# Mutational analysis of a nanobody designed against ribosomal protein bL9

The target is large ribosomal subunit protein bL9 from the Parcubacteria group.

Target sequence: MQVILRKQVEKLGHAGDVKDVSSGYFRNFLFPRGLAHLATAAGLEQAKRMQRDAAYQHAKDQEAFAMFLEALQKEQIVILRKATDEGHLFGSVTEADIVSALAGKGHNLDEKHIHLEAHIKELGTYPVTVIFDDMVTGIISITVERDQSPSQK

Starting nanobody, numbered sequentially along the chain: QVQLQESGGGLVQAGGSLRLSCAASGNLFSFFAYGWYRQAPGKEREFVASIIFNGGADYADSVKGRFTISRDNAKNTVYLQMNSLKPEDTAVYYCAVRLRPGSRSVADAAYWGQGTQVTVSS

Here is the predicted structure of the unmutated complex.
Amino acid sequence: MQVILRKQVEKLGHAGDVKDVSSGYFRNFLFPRGLAHLATAAGLEQAKRMQRDAAYQHAKDQEAFAMFLEALQKEQIVILRKATDEGHLFGSVTEADIVSALAGKGHNLDEKHIHLEAHIKELGTYPVTVIFDDMVTGIISITVERDQSPSQK
Amino acid sequence: QVQLQESGGGLVQAGGSLRLSCAASGNLFSFFAYGWYRQAPGKEREFVASIIFNGGADYADSVKGRFTISRDNAKNTVYLQMNSLKPEDTAVYYCAVRLRPGSRSVADAAYWGQGTQVTVSS
């Protein structure tokens, strides 16, 4: 039987999707929980509206992410590290370190937004890929500079 | 897209208090930093206060100690508690998303609300 999902249902689909399910699954699980309703003509029209509204909101979210990325690309992100005379770091700069540096500038990013092919092990300036929602991506510049502070005790 | 709506303005006597609210729509509230700005007649829009994702706040010198910005991520709302109001605080107050949290510039703000009038009588 065809049903229209009202909410995301794990392993079945997202709100607005039309799915073919057993009558028992619909009657005993989906419908009582408000997760789906029958794909009637009225239900199909409501599903089309829900799909259009979701697509509109998704496009607006992508637009907001693109604006955020553009602003982020204007930031100068500098990470200070101890290094050898040859510029080799004693450890590395990871996605978590980049997230922490961005948080210090007031930006709310998670490690999942940062794509770093390899952890940074030398001083320098590196292109780092930022990914939002698979469809908004860009490159920010991260500079790792020598920390000239005295060793702390 | 973030849509912002201010409320809570009004007429108040000098020395009084008001609490402004900025309700945000959309799925990205906790992602952004927010700010309050104000514009008096014939003046440029100016920075008042800001709050970043974790609650860190910044204030213009003219309001420091009198105004408090806060956010409630569960309600998608930013607040401005304004105490010890002065006639000089009379303005339309706007909330906005701050795309660069370290910048007080109006040019680095986006998704402006329509504003709420605050009038402080002597």

Every structure and binding outcome described here is a computational prediction, not a measurement.

## Trial 1: I52L, R98L and G102Y

Once I52L, R98L and G102Y are in the sequence, predicted affinity is higher. In CDR3, G102 only grazes target K105, whereas Y102 packs against it, plausibly because an aromatic ring can lie along the aliphatic part of a lysine. In CDR2, I52L weakens the contact with target G106, while CDR3 position 98 has no stable contact as either arginine or leucine. Elsewhere, binder N27 engages target D61 more closely and binder L28 reaches target A64, although binder Q1 stops packing on target K60. No mutation can be credited individually, and all three are carried forward in the parent, the best design so far.

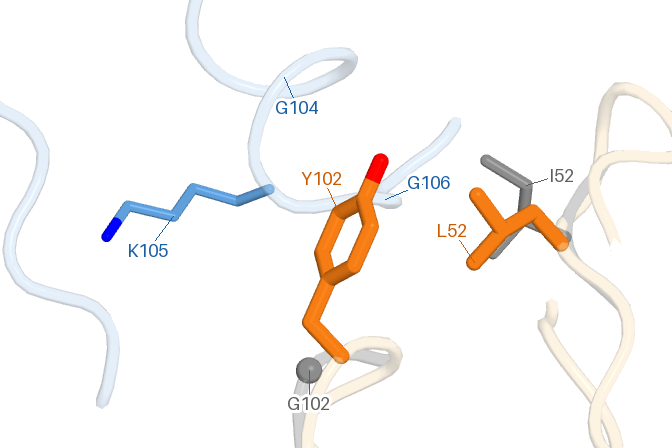
G102Y and I52L near target G104, K105 and G106, with old side chains in gray, new ones in orange and target residues in blue. Dashes in these pictures mark polar contacts in a single prediction; some don't hold up in repeat predictions, and the text doesn't count them.

## Trial 2: F53L

It would seem that F53L leaves predicted affinity far lower. In the parent, this CDR2 phenylalanine lies against target A103 and the loop residues G106, H107 and N108. With leucine, no reliable binding arrangement is found. A flat ring probably covers this backbone-rich surface in a way that a smaller, branched side chain cannot. F53 is retained.

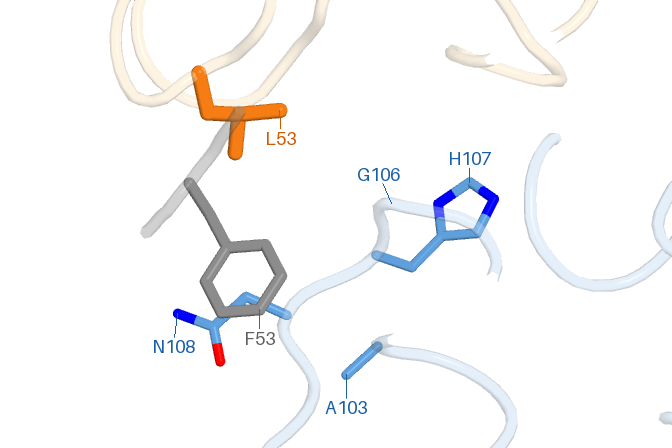
F53L beside target A103, G106, H107 and N108.

## Trial 3: F32M

Swap in F32M and the nanobody is expected to be a much weaker binder. F32, in CDR1, rests on the helical target residues A64 and F68. Methionine keeps F68 but exchanges A64 for M67. Binder V97 and L99 gain contacts, while N27 and L28 loosen their hold on target D61 and F53 loses target A103. The rigid ring may seat CDR1 more precisely than a flexible chain does, and F32 stays.

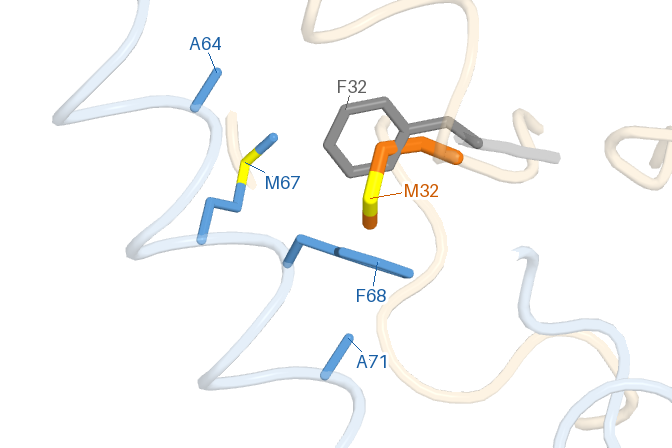
F32M with target A64, M67, F68 and A71.

## Trial 4: G26V

With G26V in place, computed affinity falls. The CDR1 glycine brushes target Q57 and D61, whereas valine makes no lasting contact. Binder V2 gains target A64, but binder N27 loses its backbone hydrogen bond to D61 and F53 loses target A103. Glycine may permit a loop conformation that a β-branched residue disfavors. The mutation is discarded.

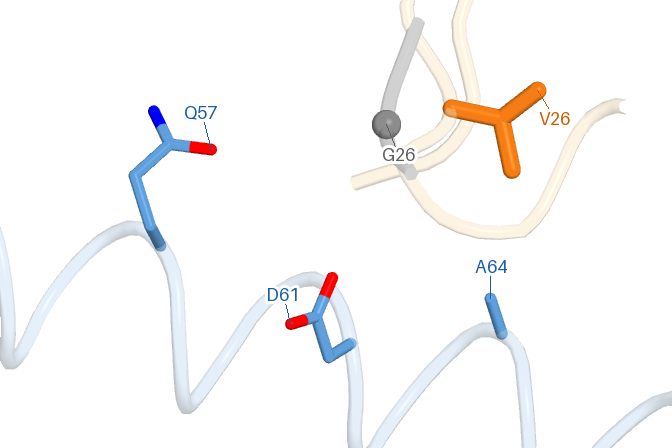
G26V near target Q57, D61 and A64.

## Trial 5: N27R

N27R appears to lower predicted affinity. In the parent, N27 of CDR1 packs on target D61 and hydrogen bonds to it, including through a backbone bond. Arginine replaces these bonds with a salt bridge and also touches target Q57, while binder F32 and L99 gain packing. Charge complementarity seems not to compensate, perhaps because an exposed ion pair on a long side chain fixes the loop less well than short hydrogen bonds. N27 is kept.

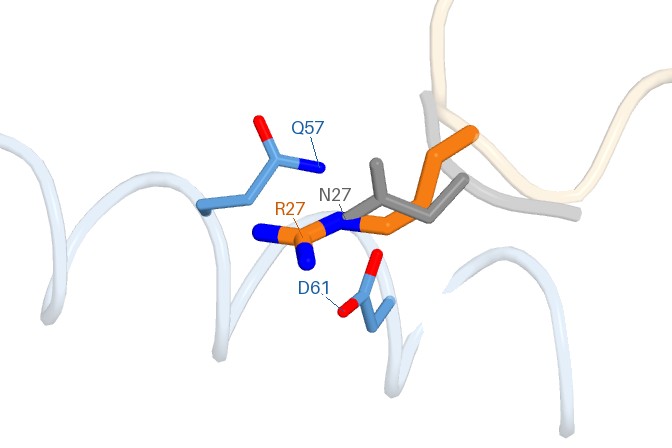
N27R beside target Q57 and D61.

## Trial 6: A110R

Introduce A110R and the nanobody becomes a stronger binder in the model. A110, in CDR3, has no persistent contact, but arginine reaches target M67. Binder L99 also packs on M67, and binder L28 gains target F132. Since the new contact is packing and no salt bridge appears, the arginine's length may matter more than its charge. This variant becomes the parent.

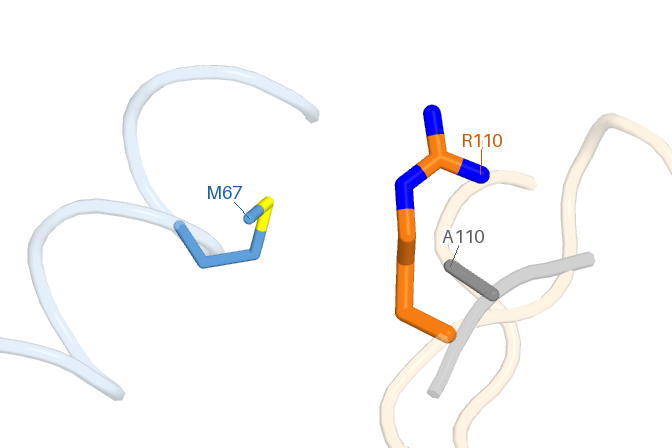
A110R next to target M67.

## Trial 7: F53W

Once F53W is present, expected affinity is lower. Tryptophan covers the same target residues as phenylalanine: A103, G106, H107 and N108. Binder Y102 gains target G106, but binder F31 loses target F68, suggesting that the larger ring shifts neighboring loops. The penalty is milder than with leucine, consistent with a site that prefers an aromatic ring of phenylalanine's size. The parent is unchanged.

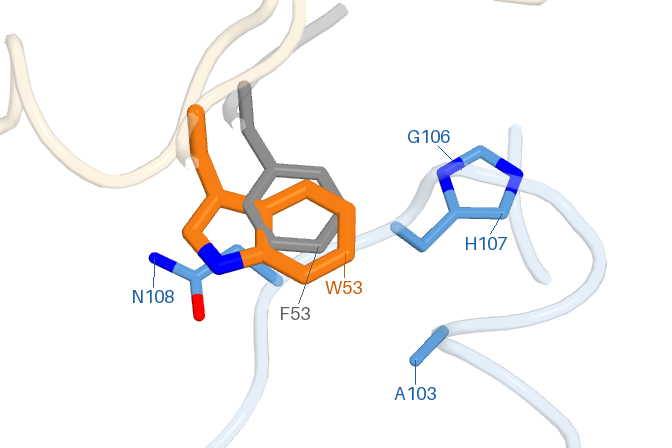
F53W against target A103, G106, H107 and N108.

## Trial 8: Y102W

Y102W would seem to reduce predicted affinity sharply. The CDR3 tyrosine packs on target K105, whereas tryptophan makes only glancing contact with K105 and E75. Binder F31 also loses target F68, and binder Y111 loses target M67. The fused ring probably cannot settle where the single ring lies, so Y102 remains.

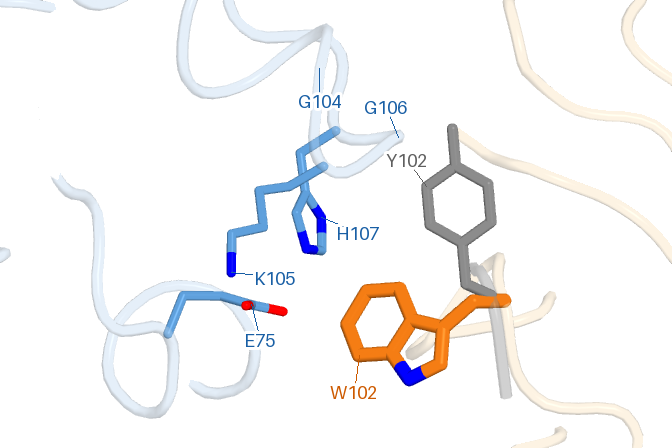
Y102W near target E75, G104, K105, G106 and H107.

## Trial 9: Y111I

Substitute Y111I and the modelled binding is much weaker. Both residues pack on target M67 from CDR3, so the local contacts do not explain the size of the loss. Further away, binder Q1 gains a backbone hydrogen bond to target E63, while binder N27 loses its own to target D61 and L28 loses target F132. Tyrosine may help to organize the binding loops, and it is retained.

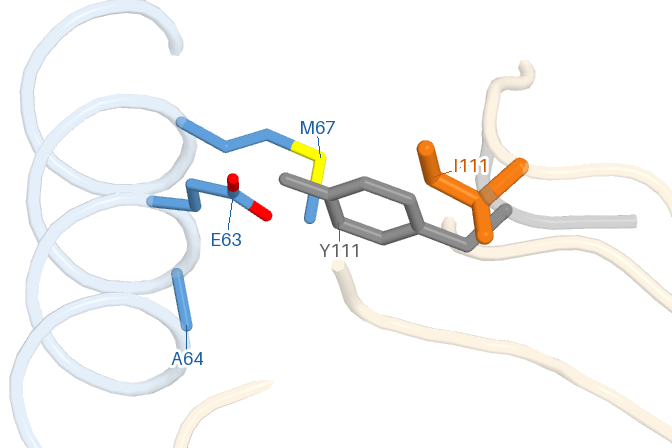
Y111I with target E63, A64 and M67.

## Trial 10: N27Y, F32Y and F53P

With N27Y, F32Y and F53P together, predicted affinity drops steeply. No dependable complex emerges, so new contacts cannot be assigned. The mutations remove the asparagine that bonds to target D61, add a hydroxyl to the ring facing target A64 and F68, and take away the ring covering target G106–N108. Any of these could contribute, and none is adopted.

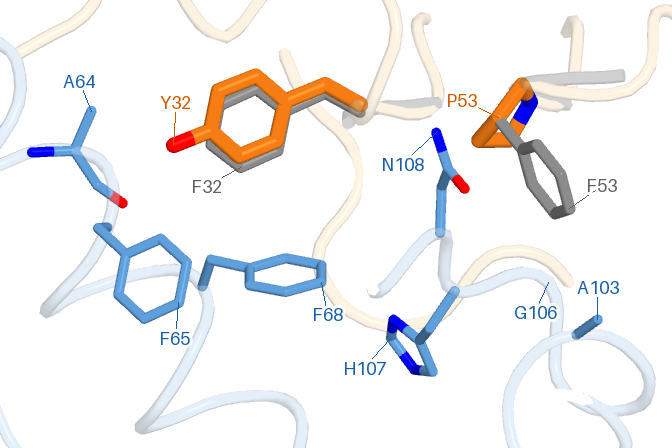
F53P and F32Y, with the variant laid onto the parent's pose, near target A64, F65, F68, A103, G106, H107 and N108.

## Trial 11: F31I

It would seem that F31I leaves computed affinity higher. In the parent, this CDR1 phenylalanine touches target F65, F68 and H113. Isoleucine keeps only F68, and binder Y111 loses target M67. The contacts therefore do not account for the gain, although a compact hydrophobic residue may fit beside F68 with less strain. F31I joins the parent.

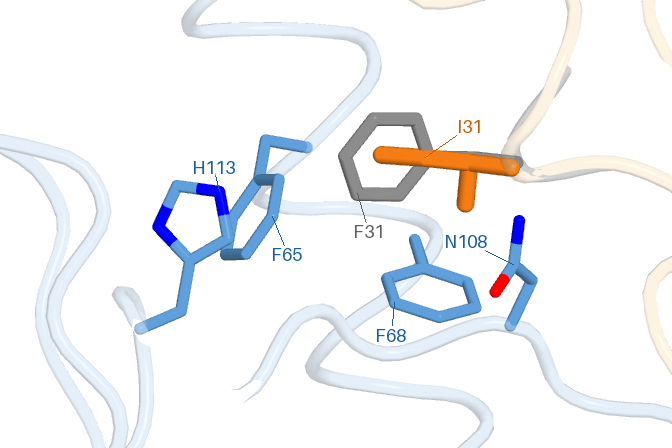
F31I among target F65, F68, N108 and H113.

## Trial 12: F32Y

Swap in F32Y alone and the nanobody is predicted to bind far more weakly. The binder shifts on the target, and residue 32 leaves target A64 and F68 for M135. The added hydroxyl is probably hard to accommodate at this nonpolar site. Together with F32M, this suggests a need for a ring that is both rigid and nonpolar, and F32 is kept.

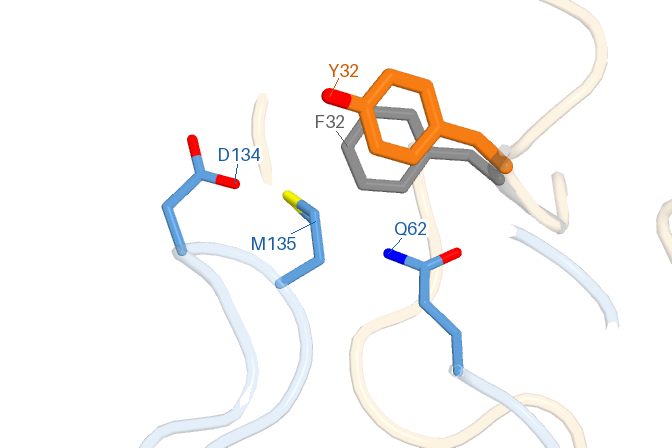
F32Y, with the parent binder laid onto the new pose, near target Q62, D134 and M135.

## Trial 13: L28K

Once L28K is introduced, expected affinity is much lower. L28, in CDR1, packs on target D61, A64 and F65, whereas the lysine variant has no well-defined binding mode. Despite the nearby aspartate, the site is largely hydrophobic, and burying a charge there is likely to be costly. Leucine stays.

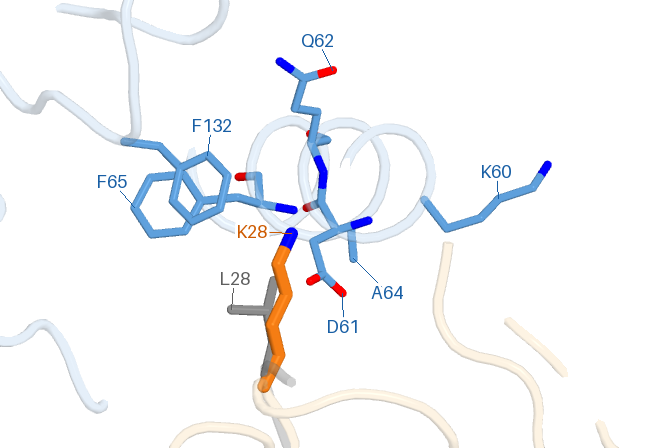
L28K, with the variant laid onto the parent's pose, near target K60, D61, Q62, A64, F65 and F132.

## Trial 14: L99W

L99W seems to leave predicted affinity about where it was. The CDR3 leucine packs on target M67. Tryptophan keeps this contact, extends to target A71 and K74, and hydrogen bonds to the M67 backbone, while binder F32 and Y111 also gain M67. Why this broader interface brings no clear benefit is not evident from the contacts. The parent keeps L99.

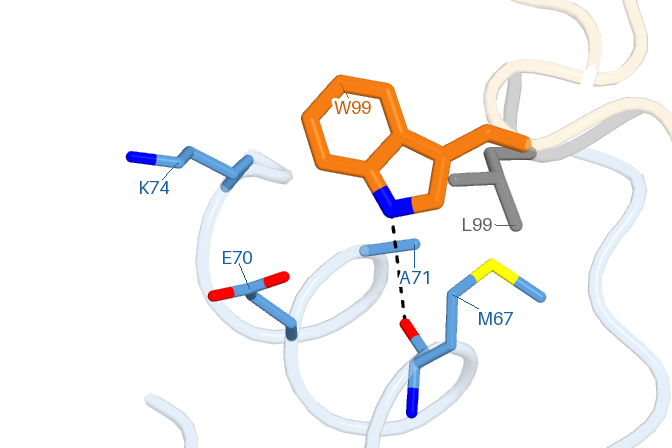
L99W along target M67, E70, A71 and K74.

## Trial 15: I31K, L52I and L99W

Combine I31K, L52I and L99W and the result is a far weaker binder in the prediction. The complex can no longer be placed reliably. L99W alone makes little difference, and L52I restores the starting residue beside target G106. Suspicion thus falls on I31K, which puts a charge where isoleucine meets target F68, although no trial isolates it. The combination is discarded.

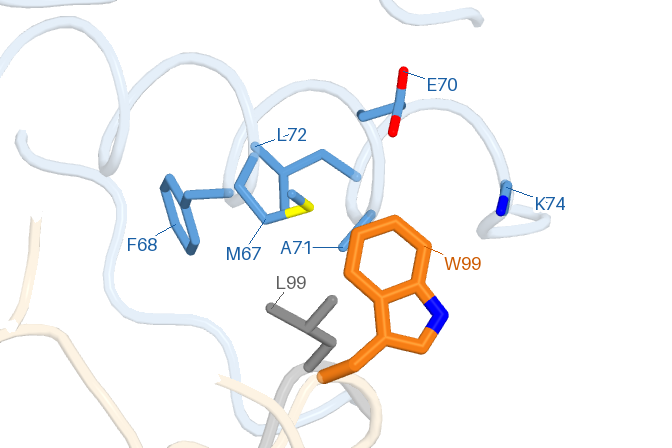
L99W, with the variant laid onto the parent's pose, near target M67, F68, E70, A71, L72 and K74.

## The resulting design

The best design is that of trial 11, carrying F31I, I52L, R98L, G102Y and A110R. It is predicted to bind far better than the starting nanobody, with a confidently modelled interface.

Final sequence: QVQLQESGGGLVQAGGSLRLSCAASGNLFSIFAYGWYRQAPGKEREFVASILFNGGADYADSVKGRFTISRDNAKNTVYLQMNSLKPEDTAVYYCAVLLRPYSRSVADARYWGQGTQVTVSS

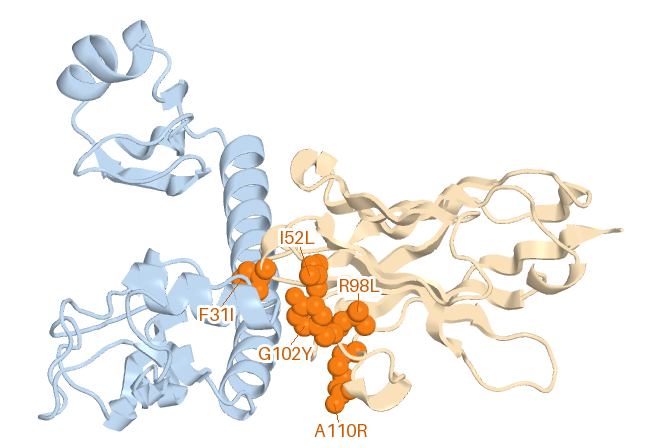
The final complex, with the target in pale blue, the binder in pale orange and side chains that differ from the start as orange spheres.

## What the target requires of a binder

The predictions favor a hydrophobic CDR1 against the target's helical A64, F65 and F68, with leucine at binder position 28, isoleucine at 31 and phenylalanine at 32. At the edge of this patch they favor binder N27 for hydrogen bonding to target D61, preceded by glycine. Binder Q1 and S30 add backbone hydrogen bonds to target K60 and N108, respectively.

On target A103–N108, the preferred residues are phenylalanine at binder position 53 and tyrosine rather than tryptophan at 102, with P101 packing alongside. Near target M67, binder position 99 accepts leucine or tryptophan. Arginine at 110 and tyrosine at 111 are also favored, although neither holds a steady target contact in the final model.

The predictions argue against charged or hydroxyl-bearing side chains in the hydrophobic CDR1 patch, against enlarging the rings at 53 and 102, and against aliphatic replacements at 32, 53 and 111. Additional contacts alone are a poor guide to predicted affinity at this site.